Editing an antibody Fv against a Halorussus output domain

The site posed a problem of mixed chemistry: a binder had to accommodate a partly hydrophobic helix, a beta strand and a polar, acidic loop at the same time. The target was a halobacterial output domain-containing protein from Halorussus, possibly a single domain of it. All structures and outcomes described here were computed, and none was tested by experiment.

Target sequence: MAITTPPREPDSMPVAERHHPPAASEPLSRTVFAALAGAEGVEPTDLDFELYDYLDPEALDALYRHSSSDEGWSVTFAVRDYEVSVESNGRVAVYEIG

Starting Fv: VH: EVQLVESGGGLVQPGRSLRLSCAASGFTFSDYHMHWVRQVPGKGLEWVSGINSGGGLTGYVKSVKGRFTISRDNAKNSLYLQMNSLRAEDTALYYCVKDNLPDDYYGGLGSWGQGTLVTVSS VL: DIQMTQSPSTLSASVGDRVTITCRASQSNDDNLAWYQQKPGKAPKFLIYKASTLHRGTPSRFSGSGDGTEFSLTISSLQPDDFATYYCLEHYSVVGTFGQGTKVEIK

Here is the predicted structure of the unmutated complex.
Amino acid sequence: MAITTPPREPDSMPVAERHHPPAASEPLSRTVFAALAGAEGVEPTDLDFELYDYLDPEALDALYRHSSSDEGWSVTFAVRDYEVSVESNGRVAVYEIG
Amino acid sequence: EVQLVESGGGLVQPGRSLRLSCAASGFTFSDYHMHWVRQVPGKGLEWVSGINSGGGLTGYVKSVKGRFTISRDNAKNSLYLQMNSLRAEDTALYYCVKDNLPDDYYGGLGSWGQGTLVTVSS
Amino acid sequence: DIQMTQSPSTLSASVGDRVTITCRASQSNDDNLAWYQQKPGKAPKFLIYKASTLHRGTPSRFSGSGDGTEFSLTISSLQPDDFATYYCLEHYSVVGTFGQGTKVEIK
Repeated sequence: MAITTPPREPDSMPVAERHHPPAASEPLSRTVFAALAGAEGVEPTDLDFELYDYLDPEALDALYRHSSSDEGWSVTFAVRDYEVSVESNGRVAVYEIG
Repeated sequence: EVQLVESGGGLVQPGRSLRLSCAASGFTFSDYHMHWVRQVPGKGLEWVSGINSGGGLTGYVKSVKGRFTISRDNAKNSLYLQMNSLRAEDTALYYCVKDNLPDDYYGGLGSWGQGTLVTVSS
Repeated sequence: DIQMTQSPSTLSASVGDRVTITCRASQSNDDNLAWYQQKPGKAPKFLIYKASTLHRGTPSRFSGSGDGTEFSLTISSLQPDDFATYYCLEHYSVVGTFGQGTKVEIK
């Protein structure tokens, strides 16, 4: 009899995490890209994929700039075998999805 | 004509789960972002969650993150909200809502269903 | 605490009055704001988007203005059908935030 393990919950420990500062001049998508490079264990210039193949970085940056809720929000999207979570407070977390 | 019909509401104890469904018709469902908005009777509107047309980008208000999951099935023209670990403050009328225009960030929330009532009480 | 602040919370007015409701965002959002009308027991009715663009079917006595952080909804001559609760919405992509609402009541 085979024992089937349930799927892992996506809210486990992140494999990379970055914080986008509130006064940053760089767009949020740059912080997302850096977090993905951290998850891959490489420098951003060595990352072998592009963020725009998975979502529009300018739309993500605009969403972050135009959202003013103090109650907070988060958005989640997939990049390759990762799930990326972006929170309104600037937290960017990368999780492995098996 | 756009129609959005919610279902799956009901009375449930705290800590339990419910799954809301929304059957959509009268438009090309796969072209539009969709949302769930809730309202405690006699109180204001609260945006809860959104999902883009392809399903790859989801958003949540902080109070439901980790407990609620929005999803869609474009082949069945259906929107879903899985609500886990329900609390008394989740008690509300839940609306299925369609973006006004496809791919228009300025279009607002256009069409609304009639809502399905979720009551979380001992 | 304060993100999308509507004022006033309640407004008493007479038929024929000019009524103005304001909505303030804590961050600039250009003209990305919508207005809704809701009557008891009904789903909200879409009035205005992009701060000043009337949705199809919105009476011309309704107008919207503003950009950045401060926005207004004006009813130039209040009609009996206009007694309702009004909400502003900041909505972008898969995220939205409603104001707390303004109830317009008969004086």

Residues are numbered sequentially along each chain, not by an antibody scheme. At the start, heavy-chain Thr58, Tyr60 and Lys62 made backbone hydrogen bonds with target Thr76, Ser74 and Gly72, while CDR-L3 lay against the target helix and the loop after it. Each mutant was built on, and compared with, the best design so far, called the working design.

Heavy-chain L57V + light-chain E90N scored below the starting design and was dropped. In CDR-H2, Leu57 had packed against target Val75 and Phe77, and in CDR-L3, Glu90 had hydrogen-bonded to target Ser68. The mutant could not be placed reliably on the target. Both edits shortened a contacting side chain, so either could have been responsible.

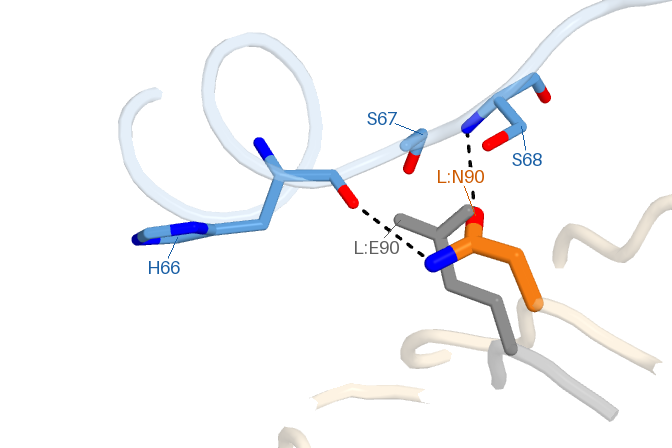
Light-chain E90N is shown near target His66, Ser67 and Ser68, with the old side chain gray, the new one orange and target residues blue. Here and below, any dashes link polar atoms that lie close in one sampled model; a bond that most other predictions lack is treated as absent in the text.

Light-chain S93L, in CDR-L3, was predicted to boost binding and entered the working design. Serine had only grazed target Leu63, whereas leucine packed against Ala59 and Leu60 of the helix. Covering this nonpolar patch probably outweighed the loss of contacts from heavy-chain Leu57 to target Val75 and from light-chain Asp30 to target His66. Heavy-chain Gly55 also gained a backbone hydrogen bond with target Thr5.

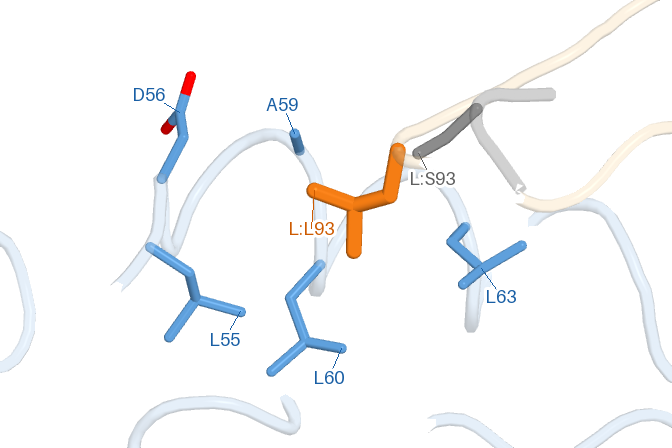
Light-chain S93L is shown with target Ala59, Leu60 and Leu63.

Light-chain L93R was predicted to destabilize the complex severely, and leucine was retained. Where leucine had rested on target Ala59 and Leu60, arginine yielded no dependable binding geometry. Its charged group was probably too costly to bury against hydrocarbon side chains.

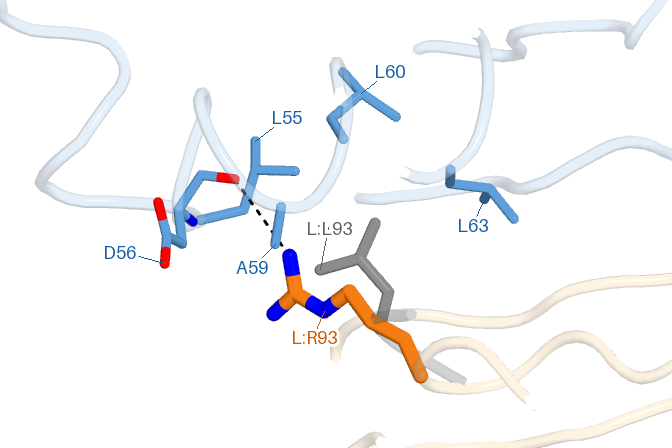
Light-chain L93R is shown with target Asp56, Ala59, Leu60 and Leu63.

Heavy-chain G56N + L101F was expected to be a stronger binder, and both edits were carried forward. In CDR-H2, the backbone of Gly56 had bonded to target Thr5, but that of Asn56 paired with target Ala78, which may have extended the pairing along the strand. Position 101, in CDR-H3, made no lasting target contact as either residue. Heavy-chain Lys65 lost a salt bridge to target Glu87, and heavy-chain Ser71 lost contact with target Thr4. Neither edit was tested alone, so the gain belonged to the pair.

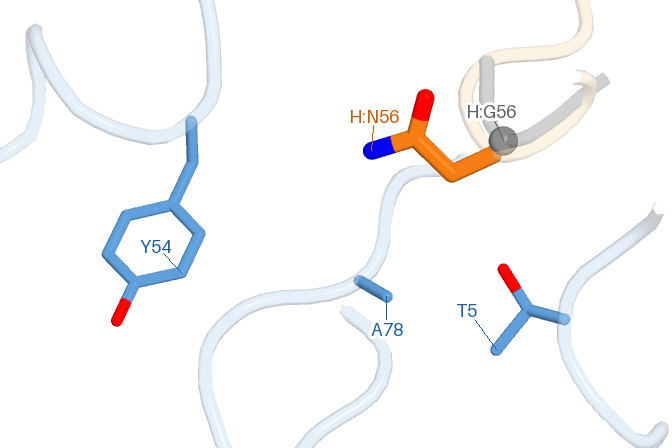
Heavy-chain G56N is shown with target Thr5, Tyr54 and Ala78.

With light-chain L93G, predicted binding diminished sharply, and the edit was discarded. Leucine had covered target Leu60 and Leu63, while glycine kept no stable contact. The backbone bond from heavy-chain Asn56 to target Ala78 also disappeared, as did one from light-chain Ser28 to target His66. The leucine therefore seemed to help seat the wider interface.

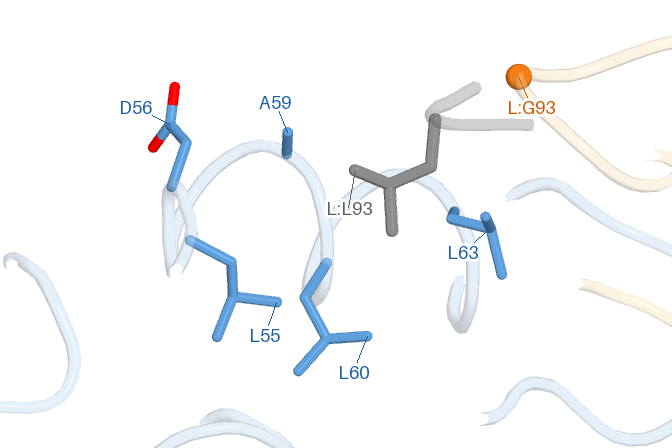
Light-chain L93G is shown with target Ala59, Leu60 and Leu63.

Heavy-chain G55D + light-chain V95P scored far below the working design and was not kept. In CDR-H2, Gly55 had brushed target Ile3, Thr4 and Thr5, and in CDR-L3, Val95 had packed on target Leu63 and Trp73. No credible complex emerged for the mutant. Aspartate may have crowded the target's N-terminal segment, or proline may have distorted CDR-L3.

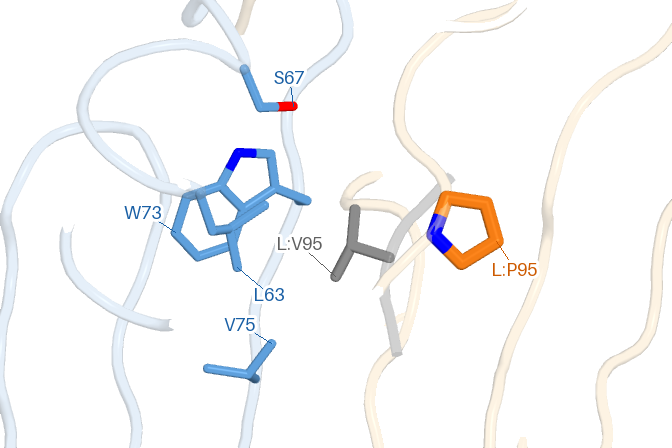
Light-chain V95P, laid onto the earlier design's pose, is shown with target Leu63, Ser67, Trp73 and Val75.

Heavy-chain N56H + light-chain L93Y was expected to be a weaker binder and was set aside. His56 bonded to the backbone of target Tyr54 but lacked asparagine's pairing with Ala78. Tyr93 packed on target Asp56, Ala59 and Leu60 and bonded to the Asp56 backbone, but gave up leucine's contact with Leu63. The new contacts apparently did not repay the lost ones, although the cost could not be assigned to one edit.

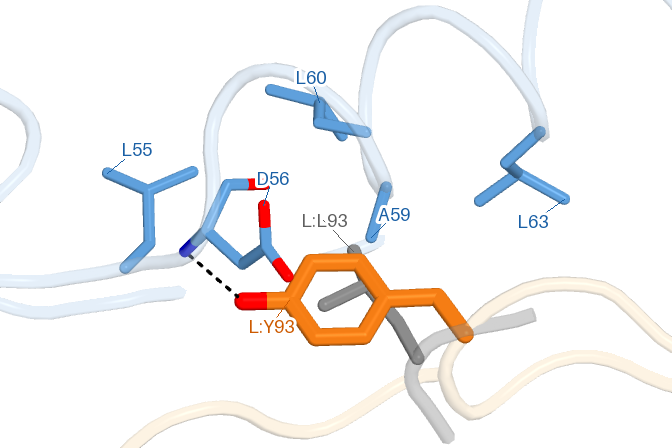
Light-chain L93Y is shown with target Asp56, Ala59, Leu60 and Leu63.

Heavy-chain G59A, in CDR-H2, left predicted binding essentially unchanged, so glycine stayed. Glycine had lain just within reach of target Ser74 and Val75. Alanine packed on Val75, and heavy-chain Leu57 picked up target Leu55 and Val75. There appeared to be room for a methyl group, but the extra contacts brought no clear benefit.

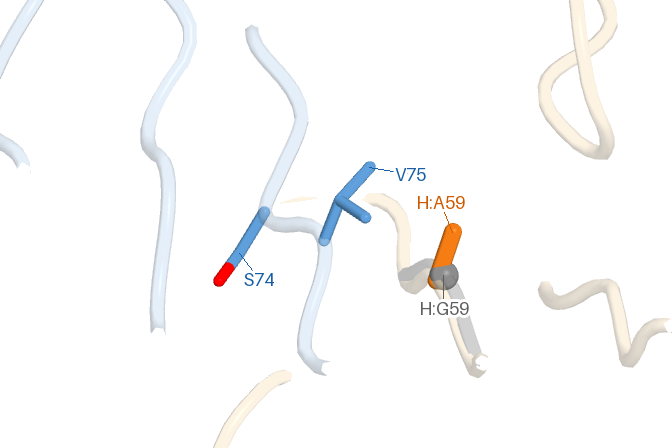
Heavy-chain G59A is shown with target Ser74 and Val75.

Heavy-chain L57N was predicted to diminish binding greatly and was rejected. Leucine had packed against the ring of target Phe77, and the mutant had no well-defined placement. Because asparagine is similar in size but polar, the result suggested that this contact depended on hydrophobic character.

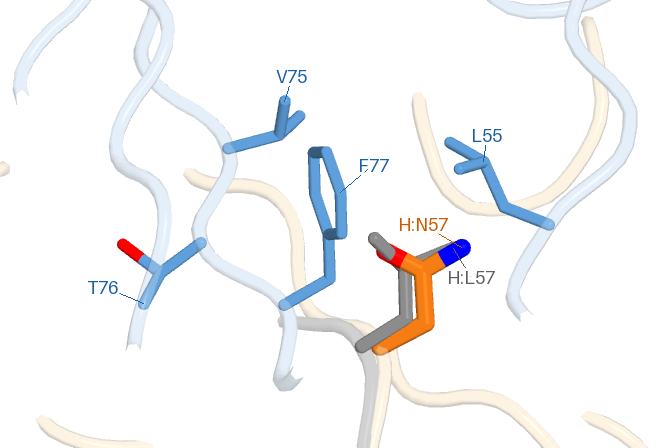
Heavy-chain L57N, laid onto the earlier design's pose, is shown with target Leu55, Val75 and Phe77.

Heavy-chain D99G, in CDR-H3, was predicted to stabilize the complex and joined the working design. Neither residue touched the target consistently, but heavy-chain Tyr105 and Tyr106 both gained packing on target Ala59. The effect was presumably indirect: glycine may have let the loop settle against the helix, or removing a negative charge may have suited this acidic target.

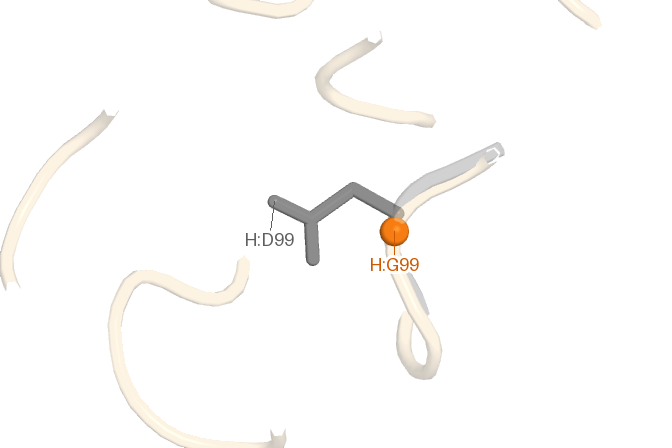
Heavy-chain D99G is shown with no target residue close enough to be drawn.

Heavy-chain G59I + Y105E scored far below the working design, and neither edit was adopted. Ile59 packed on target Val75, which glycine had only skimmed. Glu105 gave up tyrosine's packing on target Ala59 and brought a negative charge near target Asp56. Light-chain Ser26 and Glu90 also lost backbone-mediated bonds with target Ser68. Charge repulsion and crowding at the strand were both plausible causes.

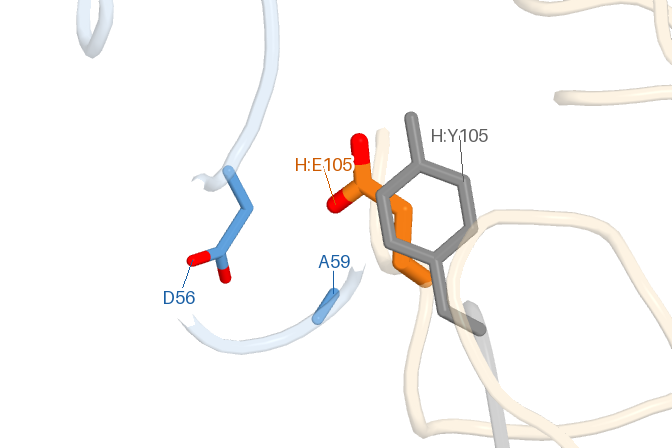
Heavy-chain Y105E is shown with target Asp56 and Ala59.

Heavy-chain N56L + light-chain Y92L was predicted to destabilize the complex and was not carried forward. Leu56 kept the backbone pairing with target Ala78 but lost the bond that asparagine by then made to the backbone of target Tyr54. In CDR-L3, Leu92 kept tyrosine's contacts with target Ala62, Leu63 and His66 and added Ser67. The missing hydrogen bond or the missing aromatic ring could each have mattered.

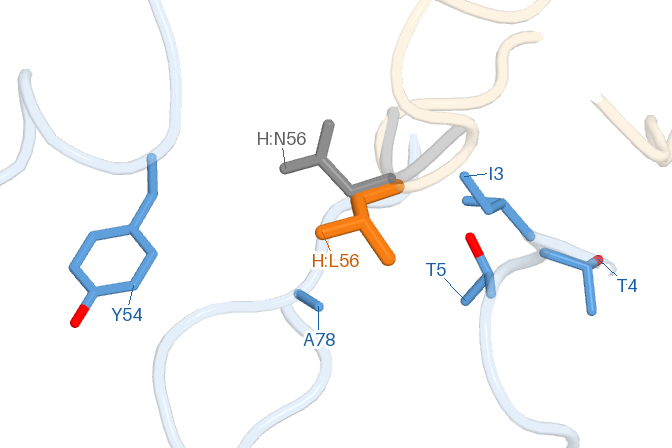
Heavy-chain N56L is shown with target Thr5, Tyr54 and Ala78.

A much weaker binder was expected from heavy-chain G59N, so glycine again remained. Glycine had sat lightly against target Ser74 and Val75, whereas the mutant found no convincing fit. Given that alanine was tolerated, asparagine was probably too large or too polar for this spot between the backbone-bonded heavy-chain Thr58 and Tyr60.

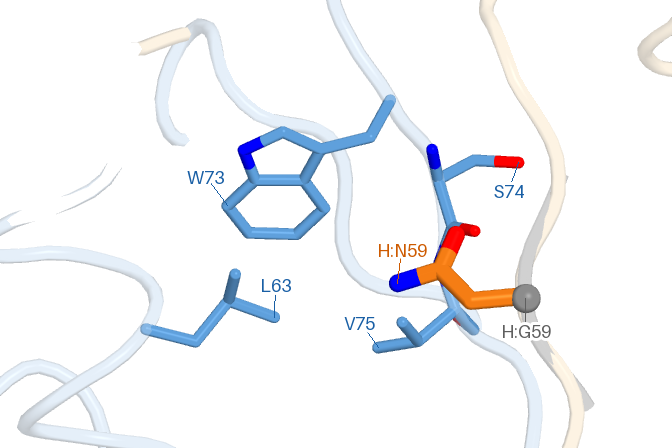
Heavy-chain G59N, laid onto the earlier design's pose, is shown with target Leu63, Trp73, Ser74 and Val75.

Light-chain V95I scored below the working design, and valine was kept. Isoleucine preserved the packing on target Leu63 and Trp73 and also reached Val75. The contacts did not explain the decline, though the extra carbon may have strained a snug fit.

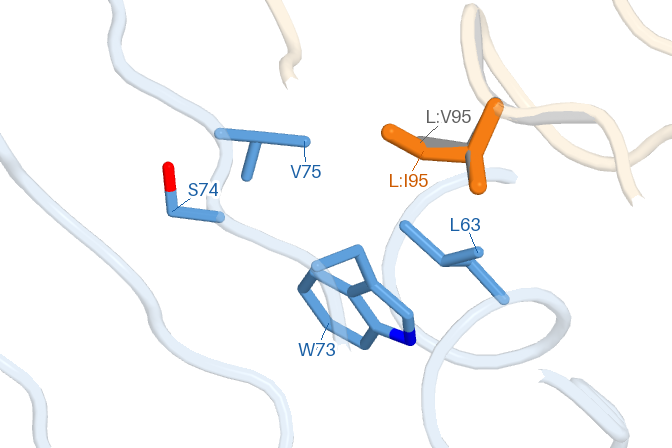
Light-chain V95I is shown with target Leu63, Trp73 and Val75.

For light-chain Y92R, predicted binding diminished steeply, and tyrosine stayed. Arginine still touched target Leu63 and His66 but lost Ala62, and heavy-chain Lys65 lost a hydrogen bond to target Ser74. A flexible, charged side chain probably covered this helix face less well than the ring.

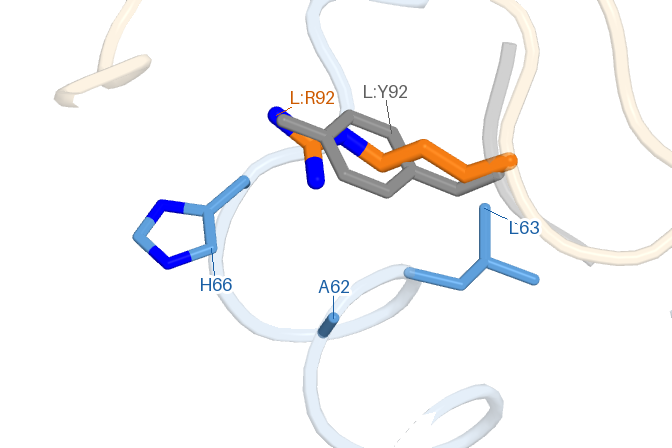
Light-chain Y92R is shown with target Ala62, Leu63 and His66.

The best design overall combined heavy-chain G56N + D99G + L101F with light-chain S93L. It scored far above the start, and its interface was predicted with confidence.

Final Fv: VH: EVQLVESGGGLVQPGRSLRLSCAASGFTFSDYHMHWVRQVPGKGLEWVSGINSGGNLTGYVKSVKGRFTISRDNAKNSLYLQMNSLRAEDTALYYCVKGNFPDDYYGGLGSWGQGTLVTVSS VL: DIQMTQSPSTLSASVGDRVTITCRASQSNDDNLAWYQQKPGKAPKFLIYKASTLHRGTPSRFSGSGDGTEFSLTISSLQPDDFATYYCLEHYLVVGTFGQGTKVEIK

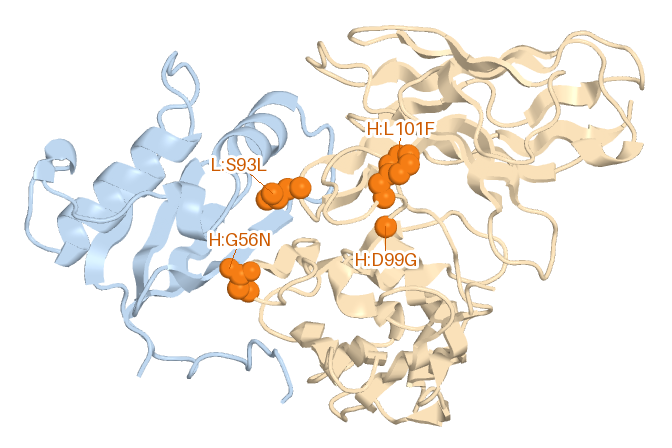
The whole final complex is shown with the target pale blue, the binder pale orange and the side chains that differ from the start as orange spheres.

Along the target helix, the predictions favored uncharged, largely nonpolar cover: light-chain Leu93 on target Ala59, Leu60, Leu63 and Val75, light-chain Tyr92 on Ala62, Leu63 and His66, and the compact light-chain Val95 on Leu63 and Trp73. Heavy-chain Tyr105 and Tyr106 added packing on target Ala59, apparently helped by glycine at heavy-chain position 99. Along the strand, they favored backbone pairing through heavy-chain positions 56, 58, 60 and 62, with a hydrophobic residue at 57 against target Phe77 and glycine or alanine at 59. Heavy-chain Asn56 and light-chain Glu90 supplied hydrogen bonds to target Tyr54 and Ser68, although neither was varied alone. The predictions disfavored arginine at light-chain 92 or 93, glycine at 93, isoleucine at 95, asparagine at heavy-chain 57 or 59 and, less certainly, a negative charge beside target Asp56.